# Nanobody substitutions against the RQC P-site tRNA stabilizing factor

A binder at this site had to accommodate two kinds of chemistry: long, flexible charged side chains, many of them basic, and nonpolar patches that offer little to a polar partner. The target was the RQC P-site tRNA stabilizing factor from the Terrabacteria group, and the binder was a nanobody. Every structure and every effect on binding described here was computed, not measured.

Target sequence: MRLDKWLKVSRLIKRRTVANEACDNARVTANGRPVKASYDVKAGDVLELRFGERTVKVEVLSVAEHVGKAGAPALYKELL

Starting nanobody: QVKLEESGGGSVQAGGSLRLSCAASGHSISSAVVGWFRQVPGKEREGVARIADGGSDTWYADSVRDRFTISQDNAKNTVYLQMNSLKLEDTAIYYCTLGPEDRPFSFPEVYVWGQGTQVTVSS

The two are predicted to dock like this:
């Protein structure tokens, strides 16, 4: 699944266009490397999302296409 | 300040039932994702069940599907976890959690956690 789509489906970023721009501005890393919006996300990937001074780190647990609000948090585990 | 108070934990024999409650203050549960995680000492915490969209959207872990039911009372701002057909493997500390339905672009919010309630299932 494309990274920008996965960020929207997981609800870590509300809008796909915002997720795409974050990737294009090198605000997202996968396994320590900056990645494009087209990066193929896999279970086990460790993503870091940078928003100004704050960074959020998650492990990808699943790449499902159709999840509700209650199910979206099951797609990842937030890391400290 | 958002606070979560869990209750309803305790000891029960295998095959028995318990009902957990999570009373929230400082935020409406009807505009949040509220749920339960559990943790066995020495293991990673795992998601158990979640409820969203004012009660109309639910999720269950495969290990508890068809045995556990999550529900809410919006008037009491409280979420319940009905746990039926309990197994030894369900023994854990159960944590209520509350988080946003979507993260905003300026992305600071994380889940709020309760203090936890012990559930012990014995044979």
């Amino acid at each position: 699944m494309r990274l920008d789509k996965w960020l929207k489906v997981s609800r870590l970023i509300k809008r796909r266009t915002v997720a795409n721009e974050a990737c294009d501005n090198a605000r997202v890393t996968a396994n320590g490397r900056p990645v494009k919006a087209s990066y193929d996300v896999k279970a086990g990937d460790v993503l870091e999302l940078r928003f100004g001074e704050r960074t959020v780190k998650v492990e990808v647990l699943s790449v499902a296409e159709h999840v509700g609000k209650a199910g979206a948090p099951a797609l990842y585990k937030e890391l400290l | 300040q958002v606070k979560l108070e869990e209750s309803g934990g305790g000891s029960v024999q295998a095959g028995g039932s318990l009902r957990l409650s999570c009373a929230a203050s400082g935020h409406s549960i009807s505009s949040a994702v509220v749920g339960w995680f559990r943790q066995v000492p020495g293991k990673e915490r795992e998601g158990v069940a979640r409820i969203a969209d004012g009660g109309s959207d639910t999720w269950y872990a495969d290990s508890v599907r068809d045995r556990f039911t999550i529900s809410q009372d919006n008037a009491k701002n409280t979420v319940y976890l009905q746990m039926n057909s309990l197994k030894l493997e369900d023994t854990a500390i159960y944590y209520c959690t509350l988080g946003p339905e979507d993260r905003p672009f300026s992305f600071p919010e994380v889940y709020v956690w309760g203090q936890g309630t012990q559930v012990t299932v014995s044979s």

Residues are numbered sequentially along each chain, without an antibody numbering scheme. In the starting model, the nanobody's CDR2 loop lay against target residues Gly68 to Ala74, while CDR3 reached target Arg11, Leu12 and Lys14 and the strand residues Phe51 and Val56. Each step made substitutions in the nanobody and compared the variant with the parent, meaning the best design up to that point.

## Step 1: p.Thr58Tyr

Thr58 in CDR2 only grazed target Ala70. With tyrosine there, predicted binding was essentially unchanged, and the parent was kept. The ring made the same marginal contact, suggesting that extra bulk here found little to engage.

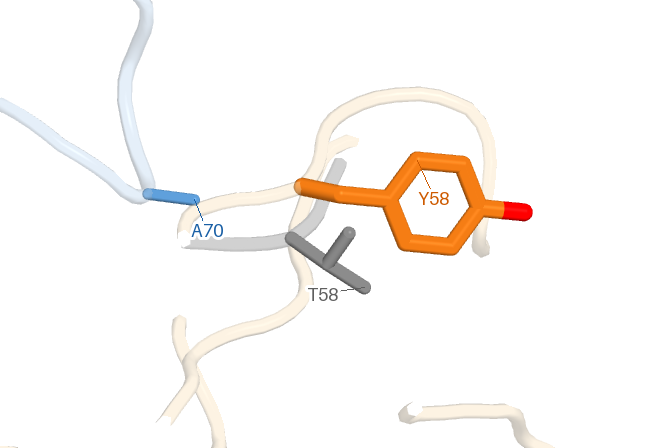
Close-up of p.Thr58Tyr near target Ala70, with the old side chain in gray, the new one in orange and target residues in blue. Dashes in these pictures mark polar contacts in a single prediction; the text counts only contacts that most of the models share.

## Step 2: p.Arg103Gln/p.Glu109Ser

In CDR3, Arg103 formed a salt bridge with target Glu78, rested on Leu12 and shared a backbone hydrogen bond with Arg11. Glu109 had no consistent partner. The variant ranked higher and became the parent.

Gln103 only brushed target Lys14, and Ser109 only brushed Arg54. Elsewhere, nanobody Val33, Asp102 and Phe105 lost their packing against target Lys69, Lys14 and Val18, respectively. These contacts did not explain the gain, and neither substitution was tested alone.

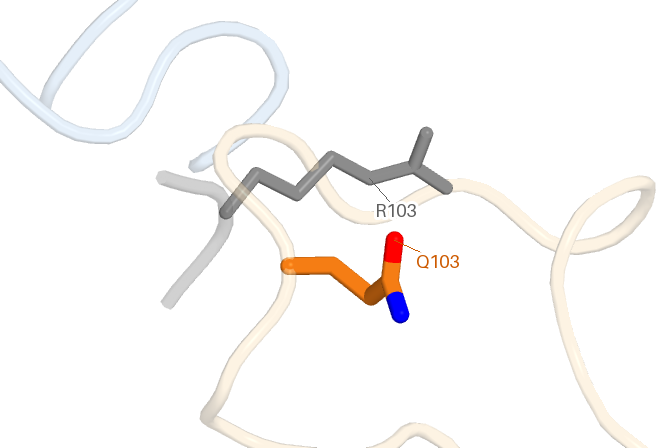
Close-up of p.Arg103Gln, with no target residue near enough to be drawn.

## Step 3: p.Ser109Tyr

Ser109 in CDR3 lay just within reach of target Arg54. Tyrosine reduced predicted binding, so serine stayed. The variant could not be placed reliably on the target; a large ring may have been hard to fit in this part of the loop.

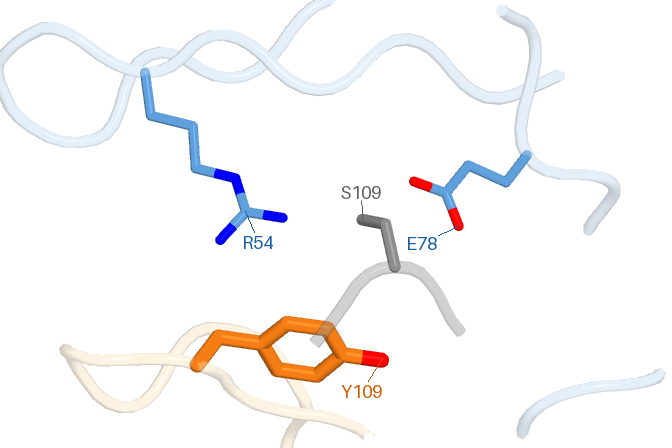
Close-up of p.Ser109Tyr with target Arg54 and Glu78.

## Step 4: p.Phe107Leu/p.Ser109Tyr

Phe107 in CDR3 had packed against target Leu12, Phe51 and Val56 at the start but had no stable contact in this parent, while Ser109 skimmed Arg54. Predicted affinity was far lower, and the pair was discarded.

No dependable pose emerged. The drop exceeded that for Tyr109 alone, so leucine apparently added a cost in this combination, perhaps because its shorter, branched side chain filled the space poorly.

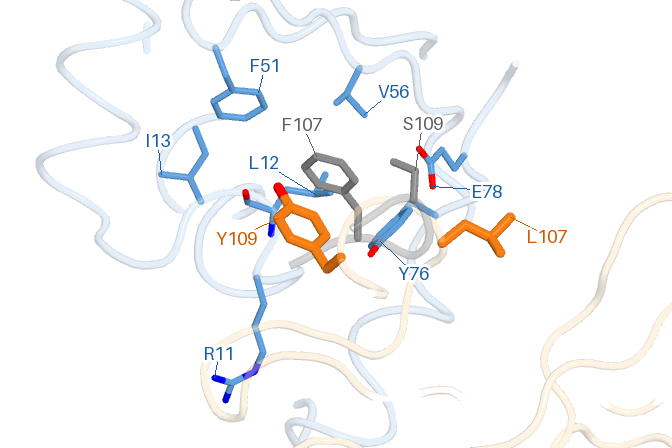
Close-up of p.Phe107Leu/p.Ser109Tyr with target residues including Leu12, Phe51, Val56 and Glu78.

## Step 5: p.Pro108Ala

Pro108 in CDR3 made no persistent contact with the target in the parent. Alanine nevertheless ranked far lower and was not retained. Its binding mode was uncertain. Proline restricts backbone rotation, so it may have held the loop in a useful shape.

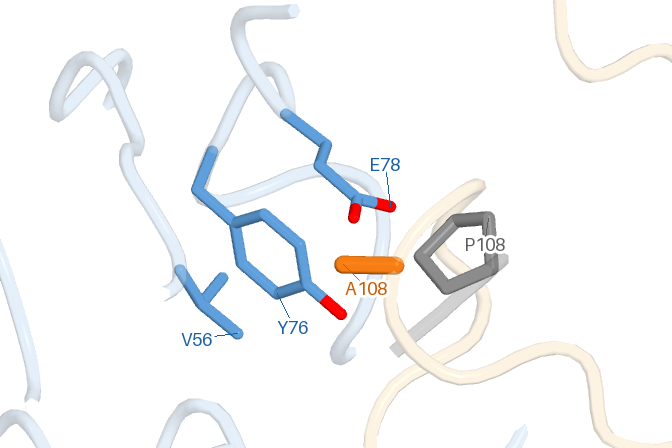
Close-up of p.Pro108Ala with target Val56, Tyr76 and Glu78.

## Step 6: p.Arg50Val/p.Thr58Asn

In CDR2, Arg50 lay against target Ala70 and Pro73, and Thr58 was at the fringe of Ala70. The substitutions sharply reduced predicted binding, and the parent stood.

The modelled complex was too uncertain for contacts to be read. Valine probably could not span the surface covered by arginine's long side chain, although a cost from Asn58 could not be excluded.

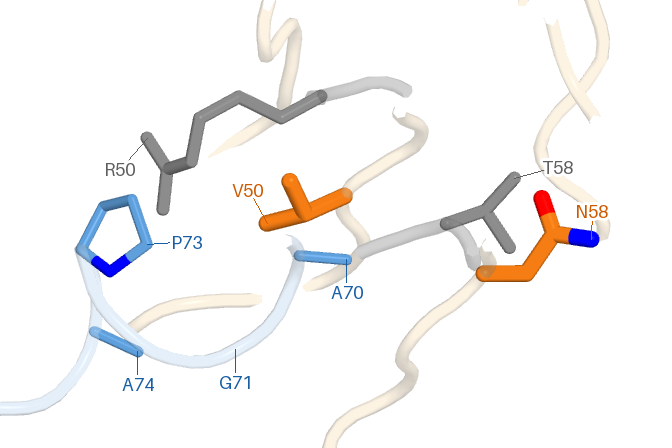
Close-up of p.Arg50Val/p.Thr58Asn with target Ala70, Gly71, Pro73 and Ala74.

## Step 7: p.Phe107Met

Phe107 in CDR3 still lacked a regular target partner. Methionine ranked about level with it, so phenylalanine remained. Met107 made only glancing contact with target Arg54; a long, flexible nonpolar chain seemed an adequate stand-in for the ring.

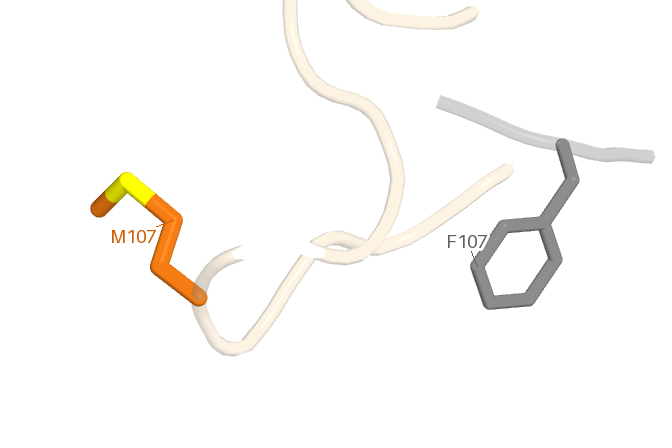
Close-up of p.Phe107Met, with no target residue within drawing range.

## Step 8: p.Asp53Val/p.Glu101Ser

Asp53 in CDR2 and Glu101 in CDR3 each packed against target Lys69 and formed a salt bridge with it. Predicted affinity fell steeply, and both acids were kept.

The variant had no trustworthy pose. Neither valine nor serine can balance a positive charge, so removing both partners of the lysine was the likely cause, though their separate shares were unknown.

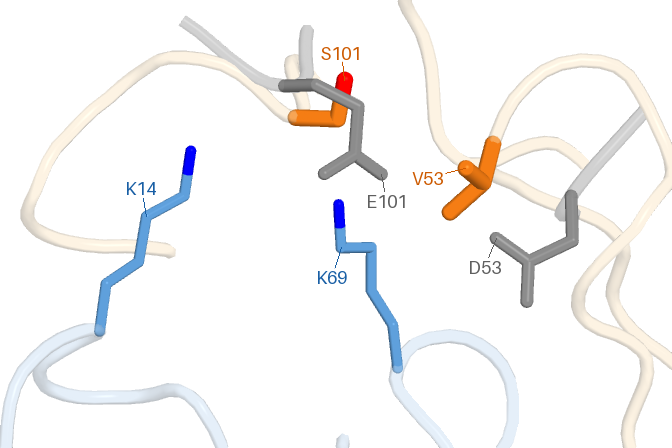
Close-up of p.Asp53Val/p.Glu101Ser with target Lys14 and Lys69.

## Step 9: p.Glu101Asp

Glu101 in CDR3 rested against target Lys69 and paired with its charge. Shortening it to aspartate improved predicted binding, and this variant became the parent.

Asp101 kept the salt bridge, and its backbone, like that of neighboring Pro100, now hydrogen-bonded to target Lys14. Nanobody Val33 regained its packing on Lys69, and Asp57 replaced Ala52 against target Ala70. The shorter acid may have let the loop settle closer while preserving the charge pair.

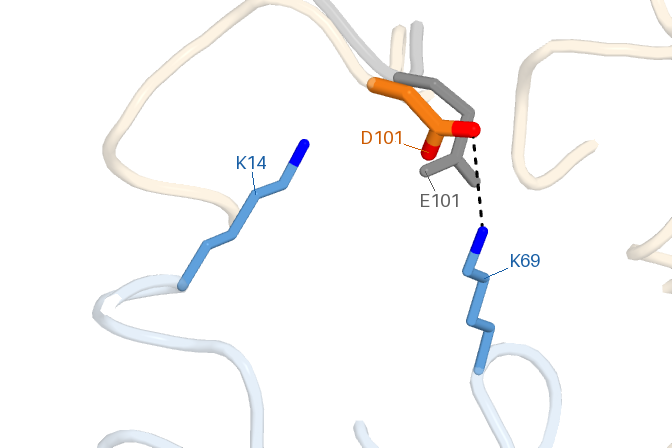
Close-up of p.Glu101Asp with target Lys14 and Lys69.

## Step 10: p.Pro108Arg

In this parent, Pro108 of CDR3 packed against target Tyr76. The arginine variant ranked much lower and was dropped. Its position on the target was unresolved. As with alanine, the loss of proline's rigidity was a plausible cause, here compounded by a long charged chain replacing a compact nonpolar ring.

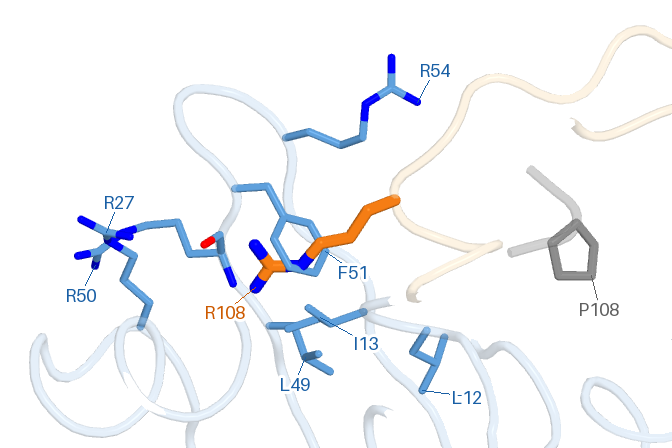
Close-up of p.Pro108Arg with target residues including Leu12, Ile13, Phe51 and Arg54.

## Step 11: p.Pro108Lys

The same proline, resting on target Tyr76, was exchanged for lysine. Predicted binding was greatly reduced, so Pro108 stayed.

Lys108 hydrogen-bonded to target Glu78 through its backbone but did not pack on Tyr76. Nanobody Ala52, Asp57 and Pro100 also lost contacts with target Lys69, Ala70 and Lys14, respectively. Such scattered losses fitted the idea that proline helped set the geometry of the wider interface.

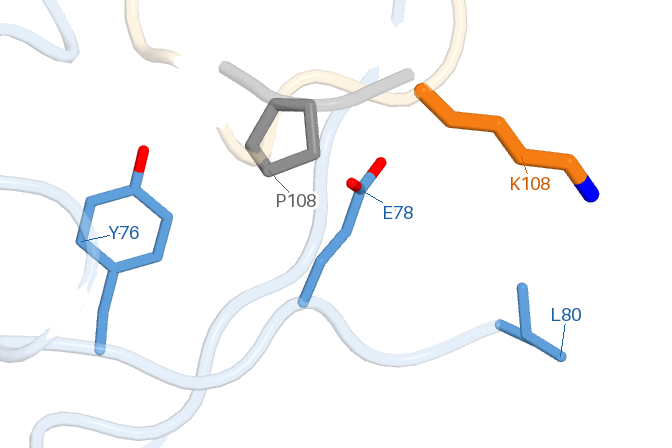
Close-up of p.Pro108Lys with target Tyr76, Glu78 and Leu80.

## Step 12: p.Gly99Asp

Gly99 in CDR3 had no side chain and no lasting target contact. With aspartate, predicted affinity was higher, and the substitution was carried forward.

Asp99 formed salt bridges with target Arg11 and Lys14, while nanobody Asp101 gave up its backbone hydrogen bond to Lys14. A carboxylate within reach of both basic groups probably outweighed that loss.

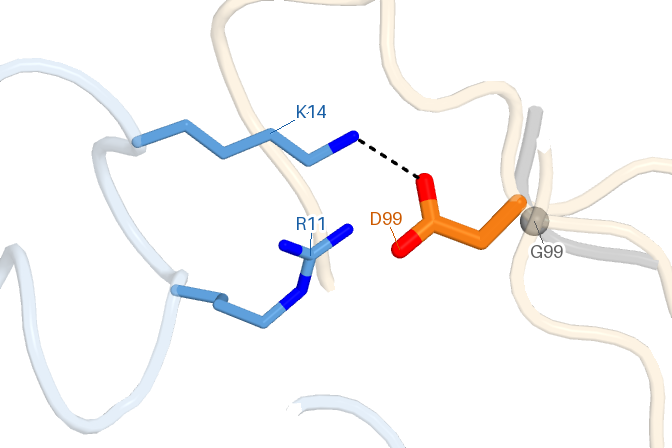
Close-up of p.Gly99Asp with target Arg11 and Lys14.

## Step 13: p.Asp57Leu/p.Ser106Met

Asp57 in CDR2 packed on target Gly68 and Ala70 and hydrogen-bonded to the backbone of Lys69 and Ala70. Ser106 in CDR3 shared a backbone hydrogen bond with target Leu12. The double variant ranked far below the parent and was set aside.

No reliable pose was obtained. Leucine's side chain cannot accept hydrogen bonds, and methionine may have crowded the backbone pairing; either could have caused the drop.

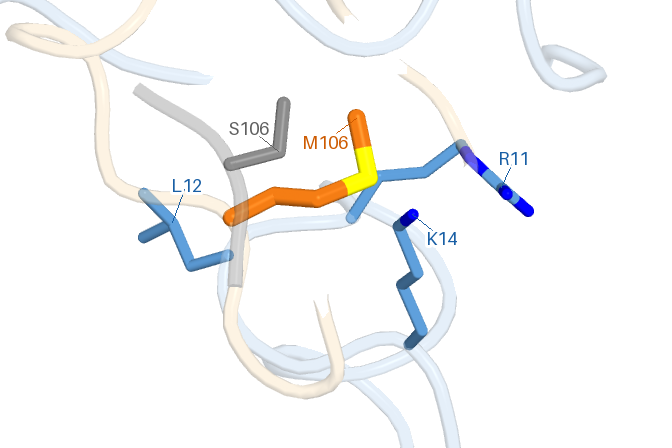
Close-up of p.Ser106Met with target Arg11, Leu12 and Lys14.

## Step 14: p.Ser109Pro

By now, Ser109 in CDR3 hydrogen-bonded to target Glu78 through both its backbone and its side chain. Proline brought a large reduction in predicted binding, and serine was retained.

Pro109 merely grazed target Tyr76, and nanobody Phe105 came away from target Ile13 and Phe51. Proline has neither a backbone NH nor a hydroxyl to offer a carboxylate, and it probably distorted the loop as well.

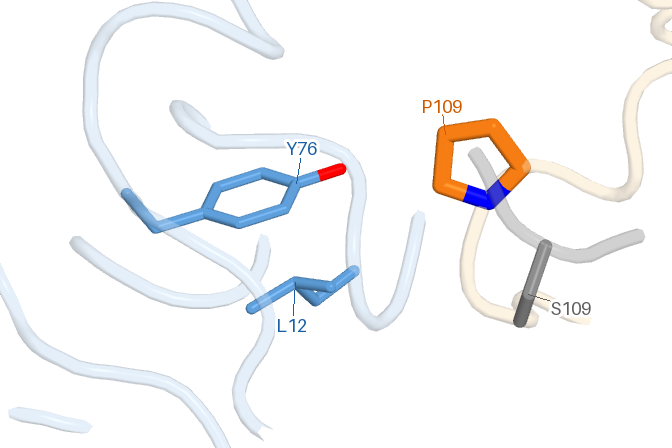
Close-up of p.Ser109Pro with target Leu12 and Tyr76.

## Step 15: p.Pro100Asp/p.Gln103Trp

Pro100 and Gln103 in CDR3 both hydrogen-bonded to target Lys14 through their backbones. This pair of substitutions ranked lower, leaving the parent in place.

Asp100 and Trp103 kept those bonds, and the added acid formed no salt bridge. The contacts left the decline unexplained, although lost rigidity or added bulk may have contributed.

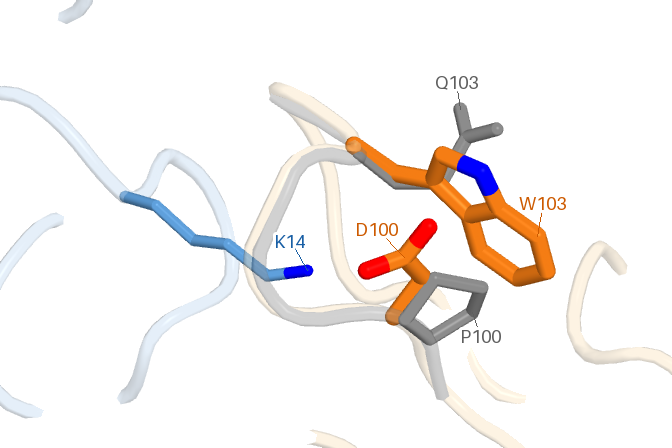
Close-up of p.Pro100Asp/p.Gln103Trp with target Lys14.

## Step 16: p.Ser106Thr/p.Phe107Tyr

In CDR3, Ser106 paired backbone to backbone with target Leu12, and Phe107 was again packed against Leu12, Phe51 and Val56. Predicted binding improved, and both substitutions were adopted.

Thr106 preserved the backbone bond and added packing on target Lys14. Tyr107 kept the nonpolar contacts and also reached target Glu78. The extra methyl and hydroxyl groups seemed to extend an existing fit, but the gain could not be assigned to either alone.

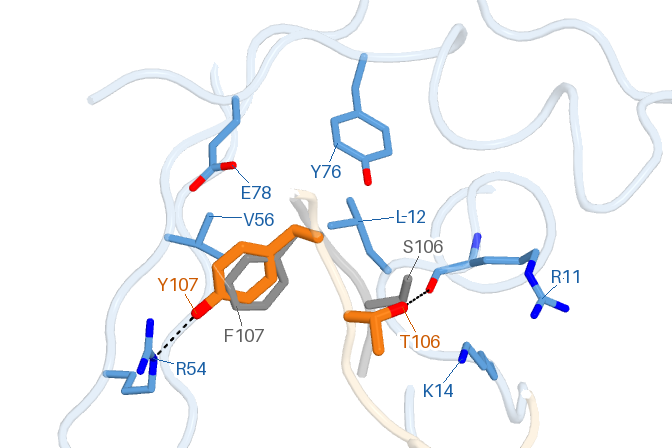
Close-up of p.Ser106Thr/p.Phe107Tyr with target residues including Leu12, Lys14, Val56 and Glu78.

## What the predictions favored at this site

The design from step 16 was the best overall, ranking far above the starting nanobody with a confidently predicted interface. It carried p.Gly99Asp/p.Glu101Asp/p.Arg103Gln/p.Ser106Thr/p.Phe107Tyr/p.Glu109Ser, all in CDR3.

Final nanobody: QVKLEESGGGSVQAGGSLRLSCAASGHSISSAVVGWFRQVPGKEREGVARIADGGSDTWYADSVRDRFTISQDNAKNTVYLQMNSLKLEDTAIYYCTLDPDDQPFTYPSVYVWGQGTQVTVSS

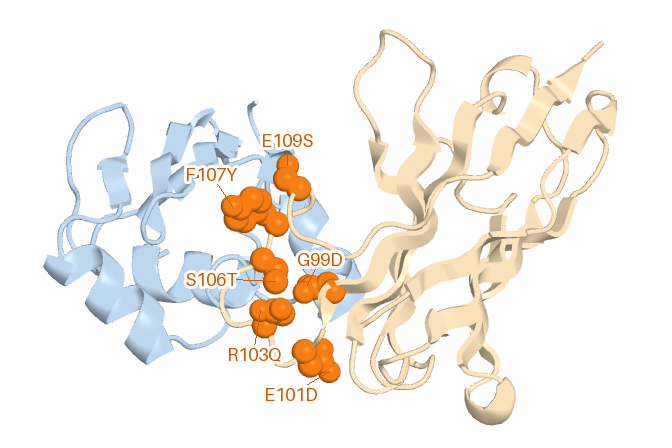
The whole final complex, with the target in pale blue, the nanobody in pale orange and side chains that differ from the start as orange spheres.

The predictions favored short acids aimed at the target's basic residues. In the final model, nanobody Asp53 and Asp101 paired with target Lys69, Asp101 also with Arg11, and Asp99 with Lys14. In CDR2, Asp57 accepted hydrogen bonds from the target backbone, while the long Arg50 and aromatic Trp59 covered the helix around target Ala70. Framework Glu44 and Arg45 paired with target Lys77 and Glu78, although these two positions and Trp59 were never varied.

Along CDR3, the favored pattern was aromatic side chains at 105 (also never varied) and 107 against the nonpolar patch around target Phe51, a small residue at 106 beside Leu12, proline at 108 against Tyr76, and serine at 109 to hydrogen-bond with Glu78.

The predictions disfavored replacing nanobody Pro108, putting tyrosine or proline at 109, and removing both acidic partners of target Lys69. Paired substitutions that removed Arg50, Asp57 or Pro100 also ranked lower. Added charge or bulk was best placed where it could reach a complementary target group while leaving the backbone hydrogen bonds largely intact.